A binder for this site on the DUF3016 domain-containing protein from Pseudoalteromonas faced a mixed chemical problem. The surface combined a β-strand offering backbone hydrogen bonds, a long loop in which charged and nonpolar side chains mingled, and part of a helix. Any polar group buried there would need a partner to replace the water it gave up.

The target sequence was: MKSLKLLTLVIGLSSVGIAQAGESTVKWQDFDNYRDVRAANQSPASFEKQITINFEKHFAKLAEKLPSGYKLNVEVADLDLAGAIEFSGAKKTRVIQPFHYPQIKLSYTVTNPQGEVVNHASEVLLKDRGYLDKIKRSTSRAFYYEKRLVTNWFNSKVLSNIS

The starting design, an 85-residue minibinder, was: DDAFDEALEAAIRDADDDRLRRQLRALRQLRRDAPDDDDNSFGVEEYTADGNTYYRFYHRVRYRDDDDDDDEVVILITYRRRRRQ

A model of the two together, with the target as the first chain:
């Protein structure tokens, strides 16, 4: 008989997922409007999909730090990936140099569980002119510098303005 | 590579621009943190132009994905060696 109550408590604790974290949405514009999202050796379509998957996953991971029922809604108004595409014969390579720092322009809202806007800004320009000046972990992950730029913005402008 | 490490340490000592020195130190940290595998390589190229000696420090990063072709990014820091004479 006592094991049935313990089983009920375990089920309730297994429903800890009811304390859901915050969520995010990302609205993209036509990628042709962005400053620099040029692919190197991938097709443009494949690279744009890679960008979409990586950034949406990153925004979602950050939004999990928000309280349950909160939503972070982002529109990417411009994207200038770190570096630039350079040609060596027929081959293209993205070359990361200090003067080709990443830039992201975005608009966002944060809504609470009641749907009220509690934080917002329009056309915020994120940039990291010193992105190669800082000691950092391995850069083998795709879009490392851009993800770091987004993380720093989220911590300073989104998370810090939420209780 | 010993040649990369030796050239990089010399460039860090010799740099007279604080931002350049920070960038060279950041590259040294990337060297220390990078996995020892085929996806991460480091190199240095020396060249001469207009009586000046230059070093190009390269960090080549290859993105591995089962579905994607090899794609790579090259981090490039150029250092002009100071003339001491």
């Amino acid at each position: 008989m006592k094991s049935l109550k313990l089983l009920t408590l375990v089920i309730g604790l297994s429903s800890v997922g009811i304390a859901q974290a915050g969520e995010s949405t990302v609205k993209w514009q036509d990628f042709d409007n962005y400053r620099d999202v040029r692919a190197a050796n991938q097709s443009p379509a494949s690279f744009e999909k890679q960008i979409t998957i990586n950034f949406e996953k990153h925004f979602a991971k950050l939004a999990e730090k928000l309280p349950s029922g909160y939503k972070l809604n982002v529109e990417v108004a411009d994207l200038d990936l770190a570096g630039a595409i350079e040609f060596s014969g027929a081959k293209k390579t993205r070359v990361i140099q200090p003067f080709h720092y990443p830039q992201i322009k975005l608009s966002y809202t944060v809504t609470n569980p009641q749907g009220e806007v509690v934080n917002h800004a329009s056309e915020v320009l994120l940039k990291d002119r010193g992105y190669l000046d800082k000691i950092k972990r391995s850069t083998s992950r795709a879009f490392y510098y851009e993800k770091r730029l987004v993380t720093n913005w989220f911590n300073s402008k989104v998370l810090s303005n939420i209780s | 590579d010993d040649a990369f490490d030796e050239a990089l340490e010399a460039a860090i000592r010799d740099a007279d621009d604080d931002r350049l020195r920070r960038q060279l130190r950041a590259l040294r940290q990337l060297r220390r943190d990078a996995p020892d595998d085929d996806d991460n390589s480091f190199g240095v190229e020396e060249y001469t132009a207009d009586g000046n000696t230059y070093y190009r420090f390269y960090h080549r990063v290859r993105y591995r994905d089962d579905d994607d072709d090899d794609d790579e990014v090259v981090i490039l820091i150029t250092y002009r060696r100071r003339r001491r004479q």

In the starting model, the binder's third strand paired with the target strand at Arg94 and Ile96, while its second helix lay against the target loop around Asp133. All structures and binding outcomes here were computed, and none was tested by experiment. Each variant was made from, and compared with, the running best, and mutations always refer to the binder.

## Variant 1: A34G

Once A34G was introduced, the binder was predicted to bind about as before. Neither alanine nor glycine at this loop position made lasting contact with the target, so removing the methyl group apparently cost nothing. The starting design remained the running best.

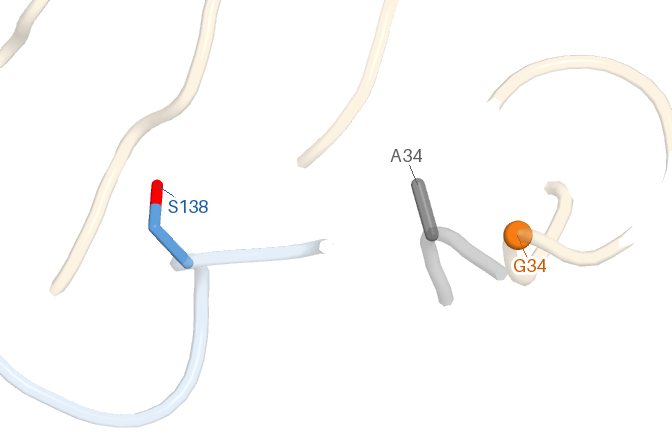
A34G near target Ser138, with the old side chain in gray, the new one in orange and target residues in blue. Here and below, any dashes link polar atoms that lie close in one sampled model; the text counts only contacts that most of the models share.

## Variant 2: L76T

With L76T installed, the design was predicted to be an inferior binder. Leu76, in the third strand, had rested against target Val95 and Gln97 while its backbone hydrogen-bonded to Ile96. The threonine variant could not be placed reliably on the target. Threonine suits β-strands, so its shorter, more polar side chain was the likelier problem.

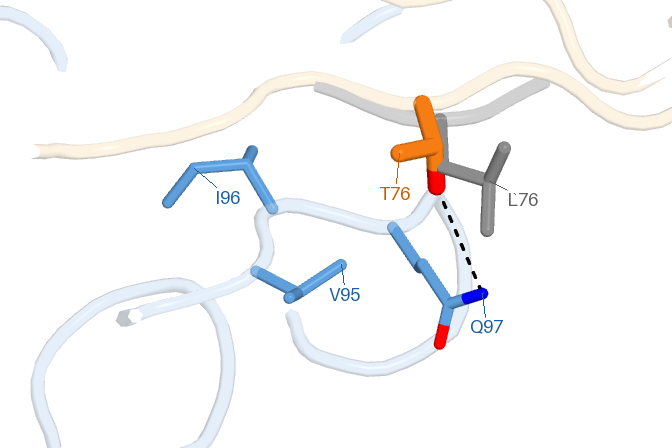
L76T beside target Val95, Ile96 and Gln97.

## Variant 3: L76H

With L76H, the modelled binder held the target less firmly, and its placement was again uncertain. Histidine has ample bulk, but its ring is flat and polar. Together, the two rejected substitutions suggested that the surface at target Val95 favored an aliphatic partner such as leucine.

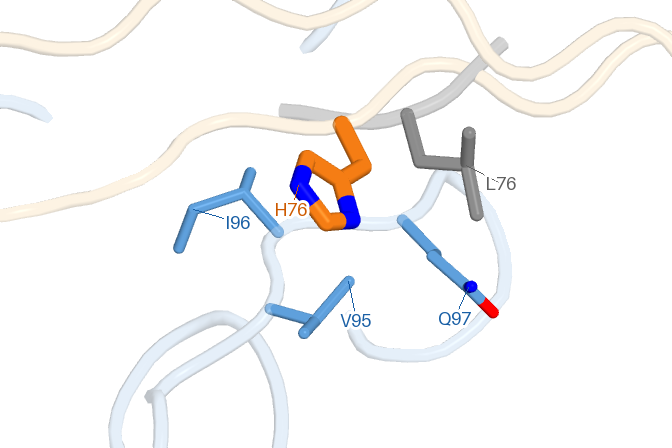
L76H beside target Val95, Ile96 and Gln97.

## Variant 4: Q23M and Q29N

Carrying Q23M and Q29N, the binder was predicted to bind worse than the running best. In the second helix, Gln23 had contacted target Pro98 and Leu132 and hydrogen-bonded to Asp133, while Gln29 touched Ile135. No dependable complex emerged for the variant, which was set aside. Methionine cannot supply that hydrogen bond, and asparagine is shorter and less suited to helices, so either mutation could have been responsible.

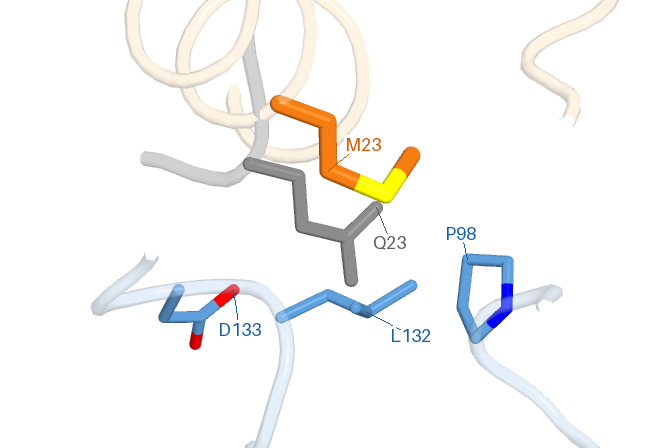
Q23M among target Pro98, Leu132 and Asp133.

## Variant 5: P35N

For P35N, binding was expected to stay roughly level with the running best. Neither residue at this loop position engaged the target steadily. Binder Leu30 lost its contact with target Lys136, with no evident penalty, and the starting design was retained.

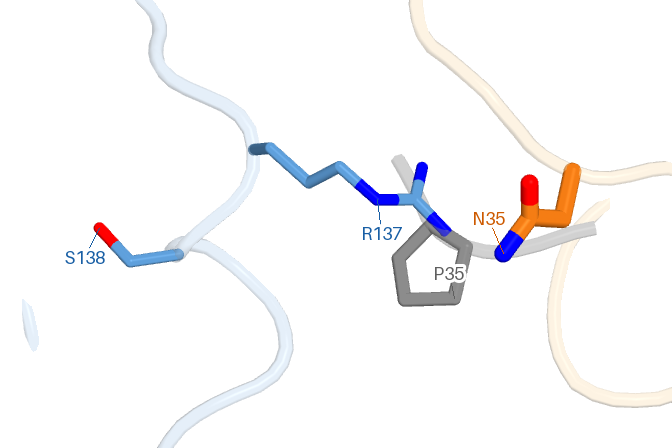
P35N near target Arg137 and Ser138.

## Variant 6: Q29Y

Once Q29Y was made, the binder was predicted to bind far more tightly. Glutamine had reached only target Ile135, whereas tyrosine lay against both Ile135 and Lys136. Its broad ring plausibly covered the isoleucine and the hydrocarbon portion of the lysine better than an amide could.

Further along the helix, binder Asp33 gained close contact and hydrogen bonds with target Ser138, although binder Val61 parted from Ser140. Some of the benefit may therefore have come from better seating of the helix. This variant became the running best.

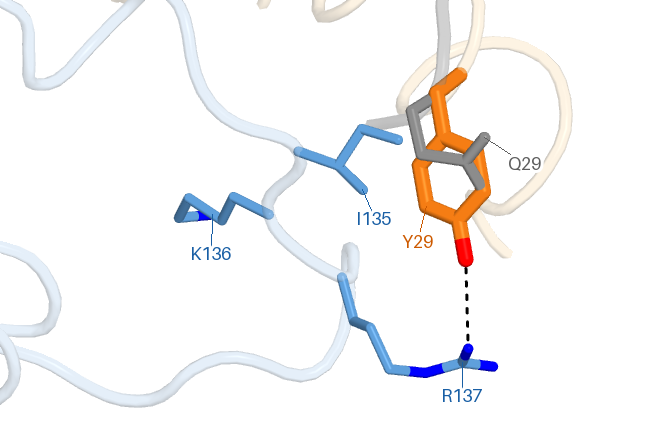
Q29Y against target Ile135, Lys136 and Arg137.

## Variant 7: D70G and V74L

With D70G and V74L installed, the design was predicted to be a superior binder. Both lay in the third strand. Asp70 had lacked a steady partner, and glycine merely grazed target Gln50. Leu74 kept the backbone hydrogen bonds to target Arg94 and Ile96 but shifted its side-chain contact from Thr93 to Val95, a more hydrophobic neighbor. Binder Arg19 also settled against target Asp133. The credit could not be divided between the mutations, and both were carried forward.

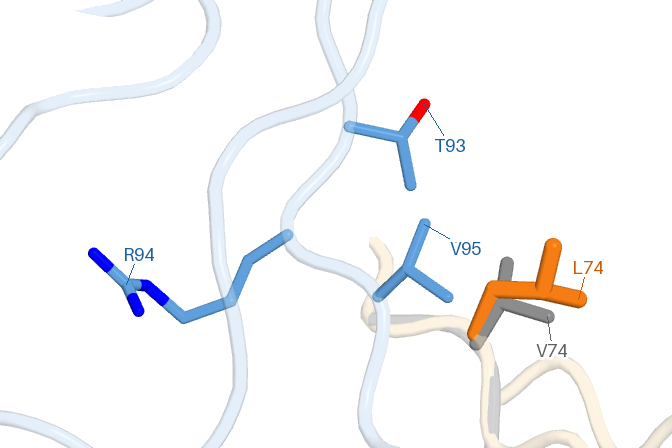
V74L beside target Thr93, Arg94 and Val95.

## Variant 8: L74P

With L74P, the binder was predicted to hold the target far less firmly, and no reliable arrangement of the complex was found. Leu74 had hydrogen-bonded through its backbone to target Arg94 and Ile96. Proline lacks an amide hydrogen and restricts backbone rotation, so it probably disrupted the strand pairing itself.

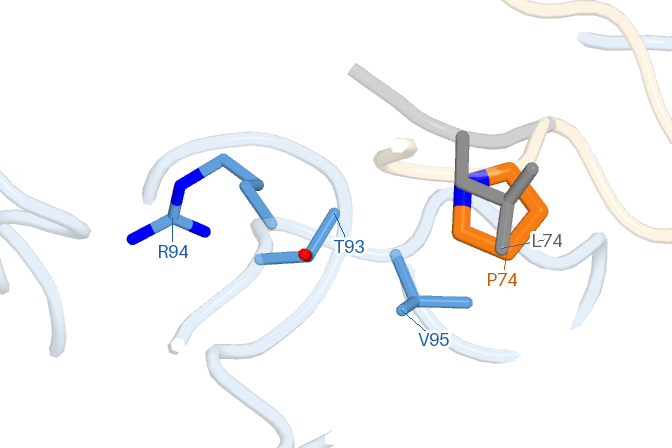
L74P laid onto the earlier design's pose, beside target Thr93, Arg94 and Val95.

## Variant 9: E72M

Carrying E72M, the binder was predicted to bind far worse than the running best. Glu72, in the third strand, had formed a salt bridge with target Lys91, whereas neutral methionine only brushed Thr93. Binder Arg19, Leu30 and Ile77 also lost contact with target Asp133, Ser138 and Pro98, respectively. The charge pair may have helped position the whole binder, and glutamate was kept.

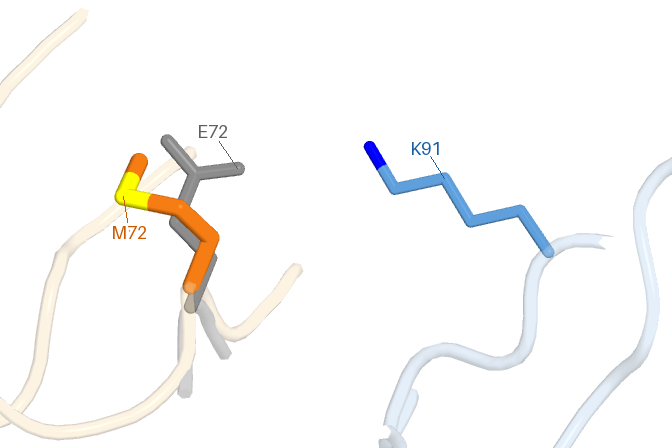
E72M near target Lys91.

## Variant 10: R19K

For R19K, binding was expected to remain about level. Arg19, in the second helix, had formed a salt bridge with target Asp133 and a hydrogen bond to the backbone of Arg129. Lysine retained only the packing against Asp133. Those polar interactions apparently added little net benefit, perhaps because water competed for them. The running best kept arginine.

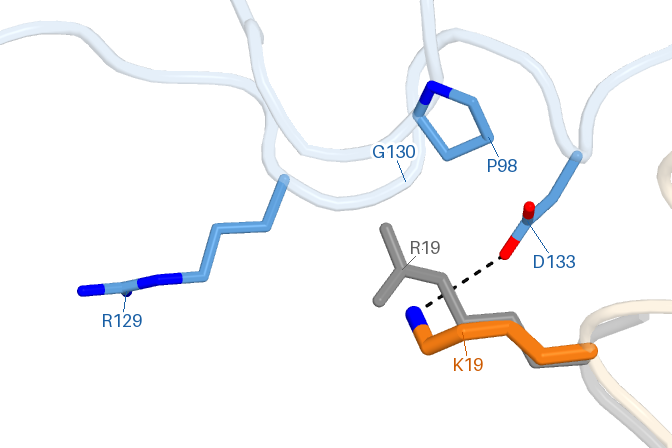
R19K near target Pro98, Arg129, Gly130 and Asp133.

## Variant 11: A26M and Y29D

Once A26M and Y29D were combined, the binder was predicted to bind far more loosely. Ala26 had skimmed the target loop from Leu132 to Ile135, and Tyr29 had rested on Ile135. The rejected variant gave no trustworthy bound structure. Methionine may have crowded the loop, and aspartate put a charge beside a nonpolar side chain, but their effects could not be separated.

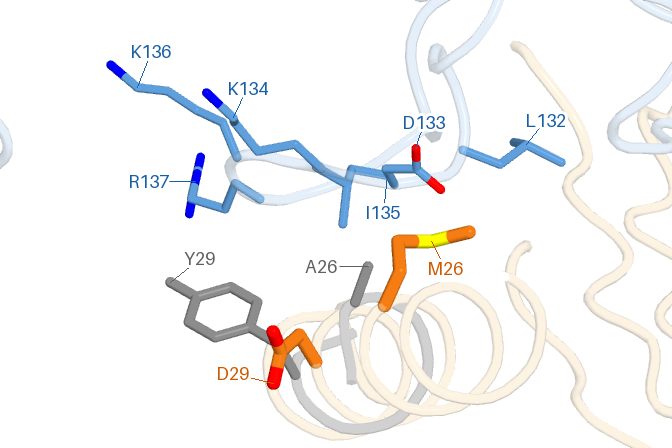
A26M and Y29D along the target loop from Leu132 to Arg137.

## Variant 12: Y29R

With Y29R installed, the design was predicted to be a markedly inferior binder. Arginine lost tyrosine's contact with target Ile135 and found no steady replacement. Binder Ala26 moved against Ile135, but Arg22 lost its packing with target Asp133, and Leu30 and Asp33 each lost an interaction with Ser138. A flexible cation was probably a poor substitute for an aromatic ring beside a loop already bearing Lys136 and Arg137. Tyrosine stayed.

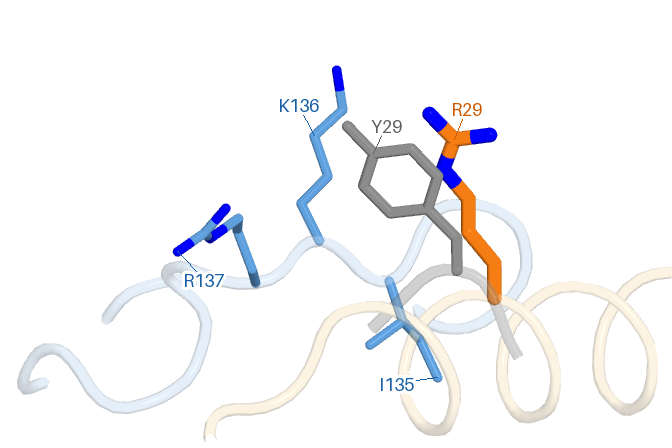
Y29R near target Ile135, Lys136 and Arg137.

## Variant 13: L30Y and D66K

With L30Y and D66K, the modelled binder held the target much less firmly. Leu30, in the second helix, had touched target Ser138. Tyrosine instead reached Ile135, Lys136 and Thr139 and hydrogen-bonded to the Lys136 backbone, while binder Asp33 lost packing and a hydrogen bond at Ser138. Loop position 66 made no steady contact with either residue.

The larger ring may have unseated the helix, or the charge reversal may have been unwelcome near a basic surface. Neither was tested alone, and both were discarded despite the new contacts.

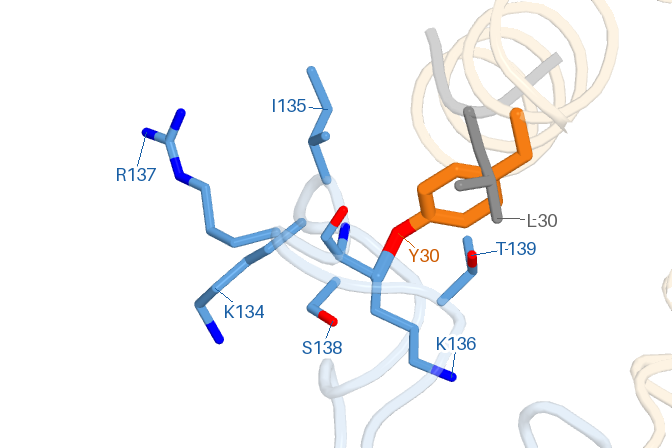
L30Y along the target loop from Lys134 to Thr139.

## Variant 14: L74S

Carrying L74S, the binder was predicted to bind far worse than the running best and could not be docked with confidence. Unlike proline, serine could still donate a backbone hydrogen bond. The result therefore suggested that pairing here also needed support from a nonpolar side chain, such as the leucine that had covered target Val95.

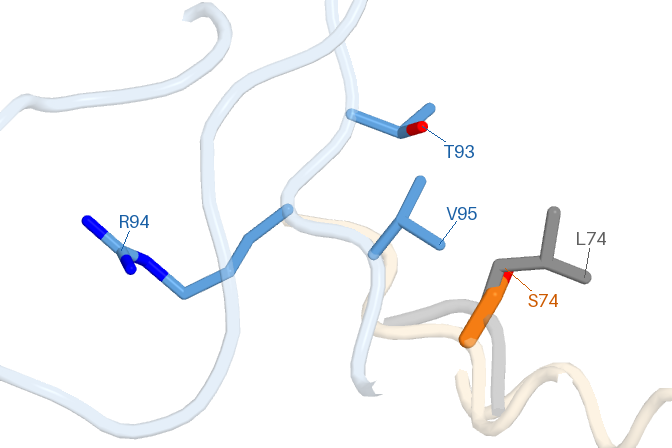
L74S beside target Thr93, Arg94 and Val95.

## Variant 15: D67G

For D67G, binding was expected to be essentially unchanged. Neither aspartate nor glycine at this loop position held a steady contact, and the separation of binder Arg19 from target Asp133 carried no clear cost. The running best retained Asp67.

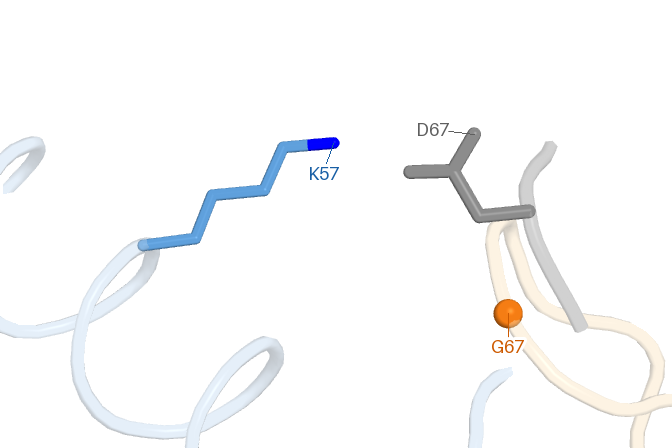
D67G near target Lys57.

## Variant 16: L74F

Once L74F was introduced, the binder was predicted to bind more loosely. Phenylalanine preserved the backbone hydrogen bonds to target Arg94 and Ile96, but leaned on Thr93 instead of Val95, as valine had. Hydrophobicity alone seemed insufficient, and leucine, which presumably fitted Val95 better than a rigid ring, was kept.

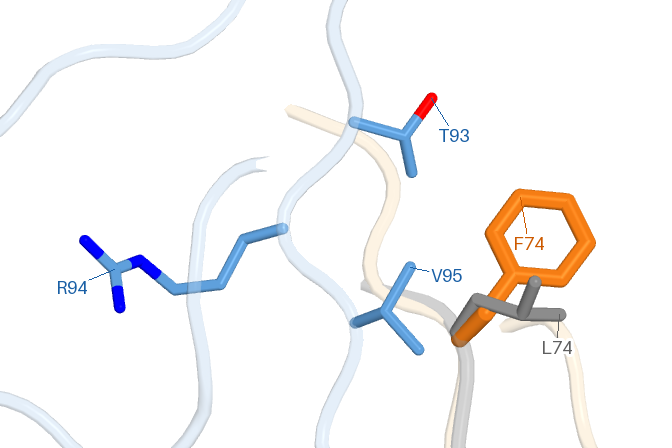
L74F beside target Thr93, Arg94 and Val95.

## Variant 17: V73M

With V73M installed, the design was predicted to be a much poorer binder. Both side chains touched target Ile96 from the third strand, and the only contact lost was between binder Asp33 and target Ser138. That hardly explained so large a decline. Valine, which was retained, may have steadied the strand through its β-branched shape.

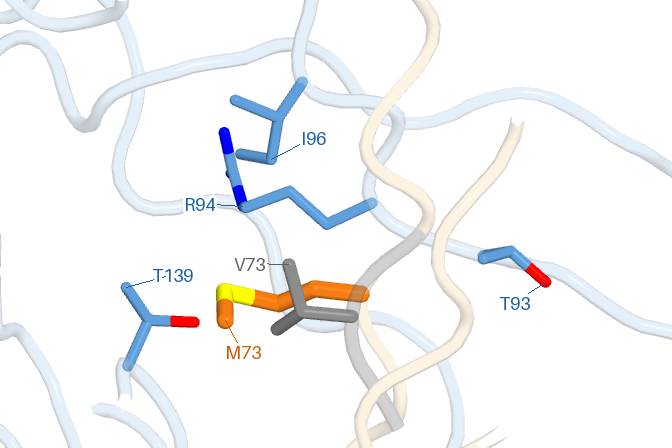
V73M near target Thr93, Arg94, Ile96 and Thr139.

## Variant 18: D71L

With D71L, the binder was predicted to hold the target more firmly. Asp71, in the third strand, had contacted target Ala40 and Gln42 and hydrogen-bonded to the Asn41 backbone. Leucine instead nestled against Phe47, Gln50 and Phe143, probably benefiting from burial against the aromatic rings.

The preceding binder loop also engaged the target helix: Asp67 contacted Ile53 and hydrogen-bonded through its backbone to Gln50, and Asp68 hydrogen-bonded to Asn54. Although binder Tyr63 lost contact with target Ser140, this variant became the running best.

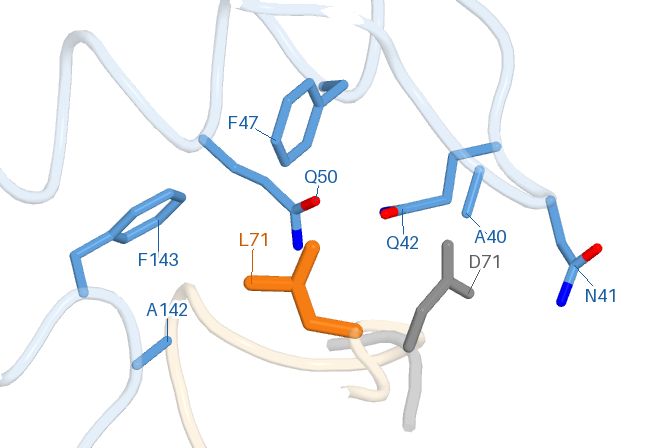
D71L with target Ala40, Asn41, Gln42, Phe47, Gln50, Ala142 and Phe143.

## The resulting design and the needs of the site

The best design overall carried Q29Y, D70G, D71L and V74L. It was predicted to bind far better than the starting design, with a confidently modelled interface.

Its sequence was: DDAFDEALEAAIRDADDDRLRRQLRALRYLRRDAPDDDDNSFGVEEYTADGNTYYRFYHRVRYRDDDDDGLEVLILITYRRRRRQ

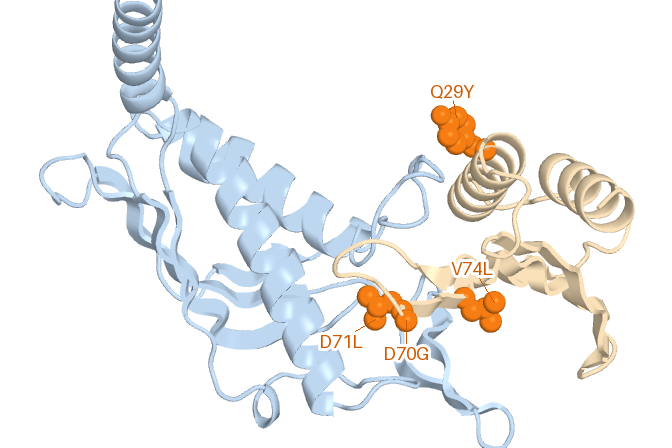
The final complex, with the target in pale blue, the binder in pale orange and side chains that differ from the start as orange spheres.

The predictions favored a binder strand paired with target Arg94 and Ile96 and supported by aliphatic side chains: leucines at binder positions 74 and 76 against target Val95, valine at 73 against Ile96, and leucine at 71 against Phe47 and Phe143. They also favored an acidic residue at binder position 72, opposite target Lys91.

On the binder helix, the predictions favored tyrosine at 29 over target Ile135 and Lys136. Binder Gln23 and Asp33 hydrogen-bonded to target Asp133 and Ser138, respectively, though neither was varied alone. In the final model, binder Asp67 and Asp68 added salt bridges to target Lys57 and Arg141. Positions 19, 34 and 35 tolerated the substitutions tried, as did 67 before Leu71 was present.

The predictions argued against proline, serine or phenylalanine at binder position 74, polar residues at 76, methionine at 72 or 73, and arginine at 29. More tentatively, since these mutations came in pairs, they discouraged added bulk at 26 and 30. Overall, they favored intact strand pairing, with nonpolar side chains fitted to the target's hydrophobic patches and acidic ones facing its basic residues.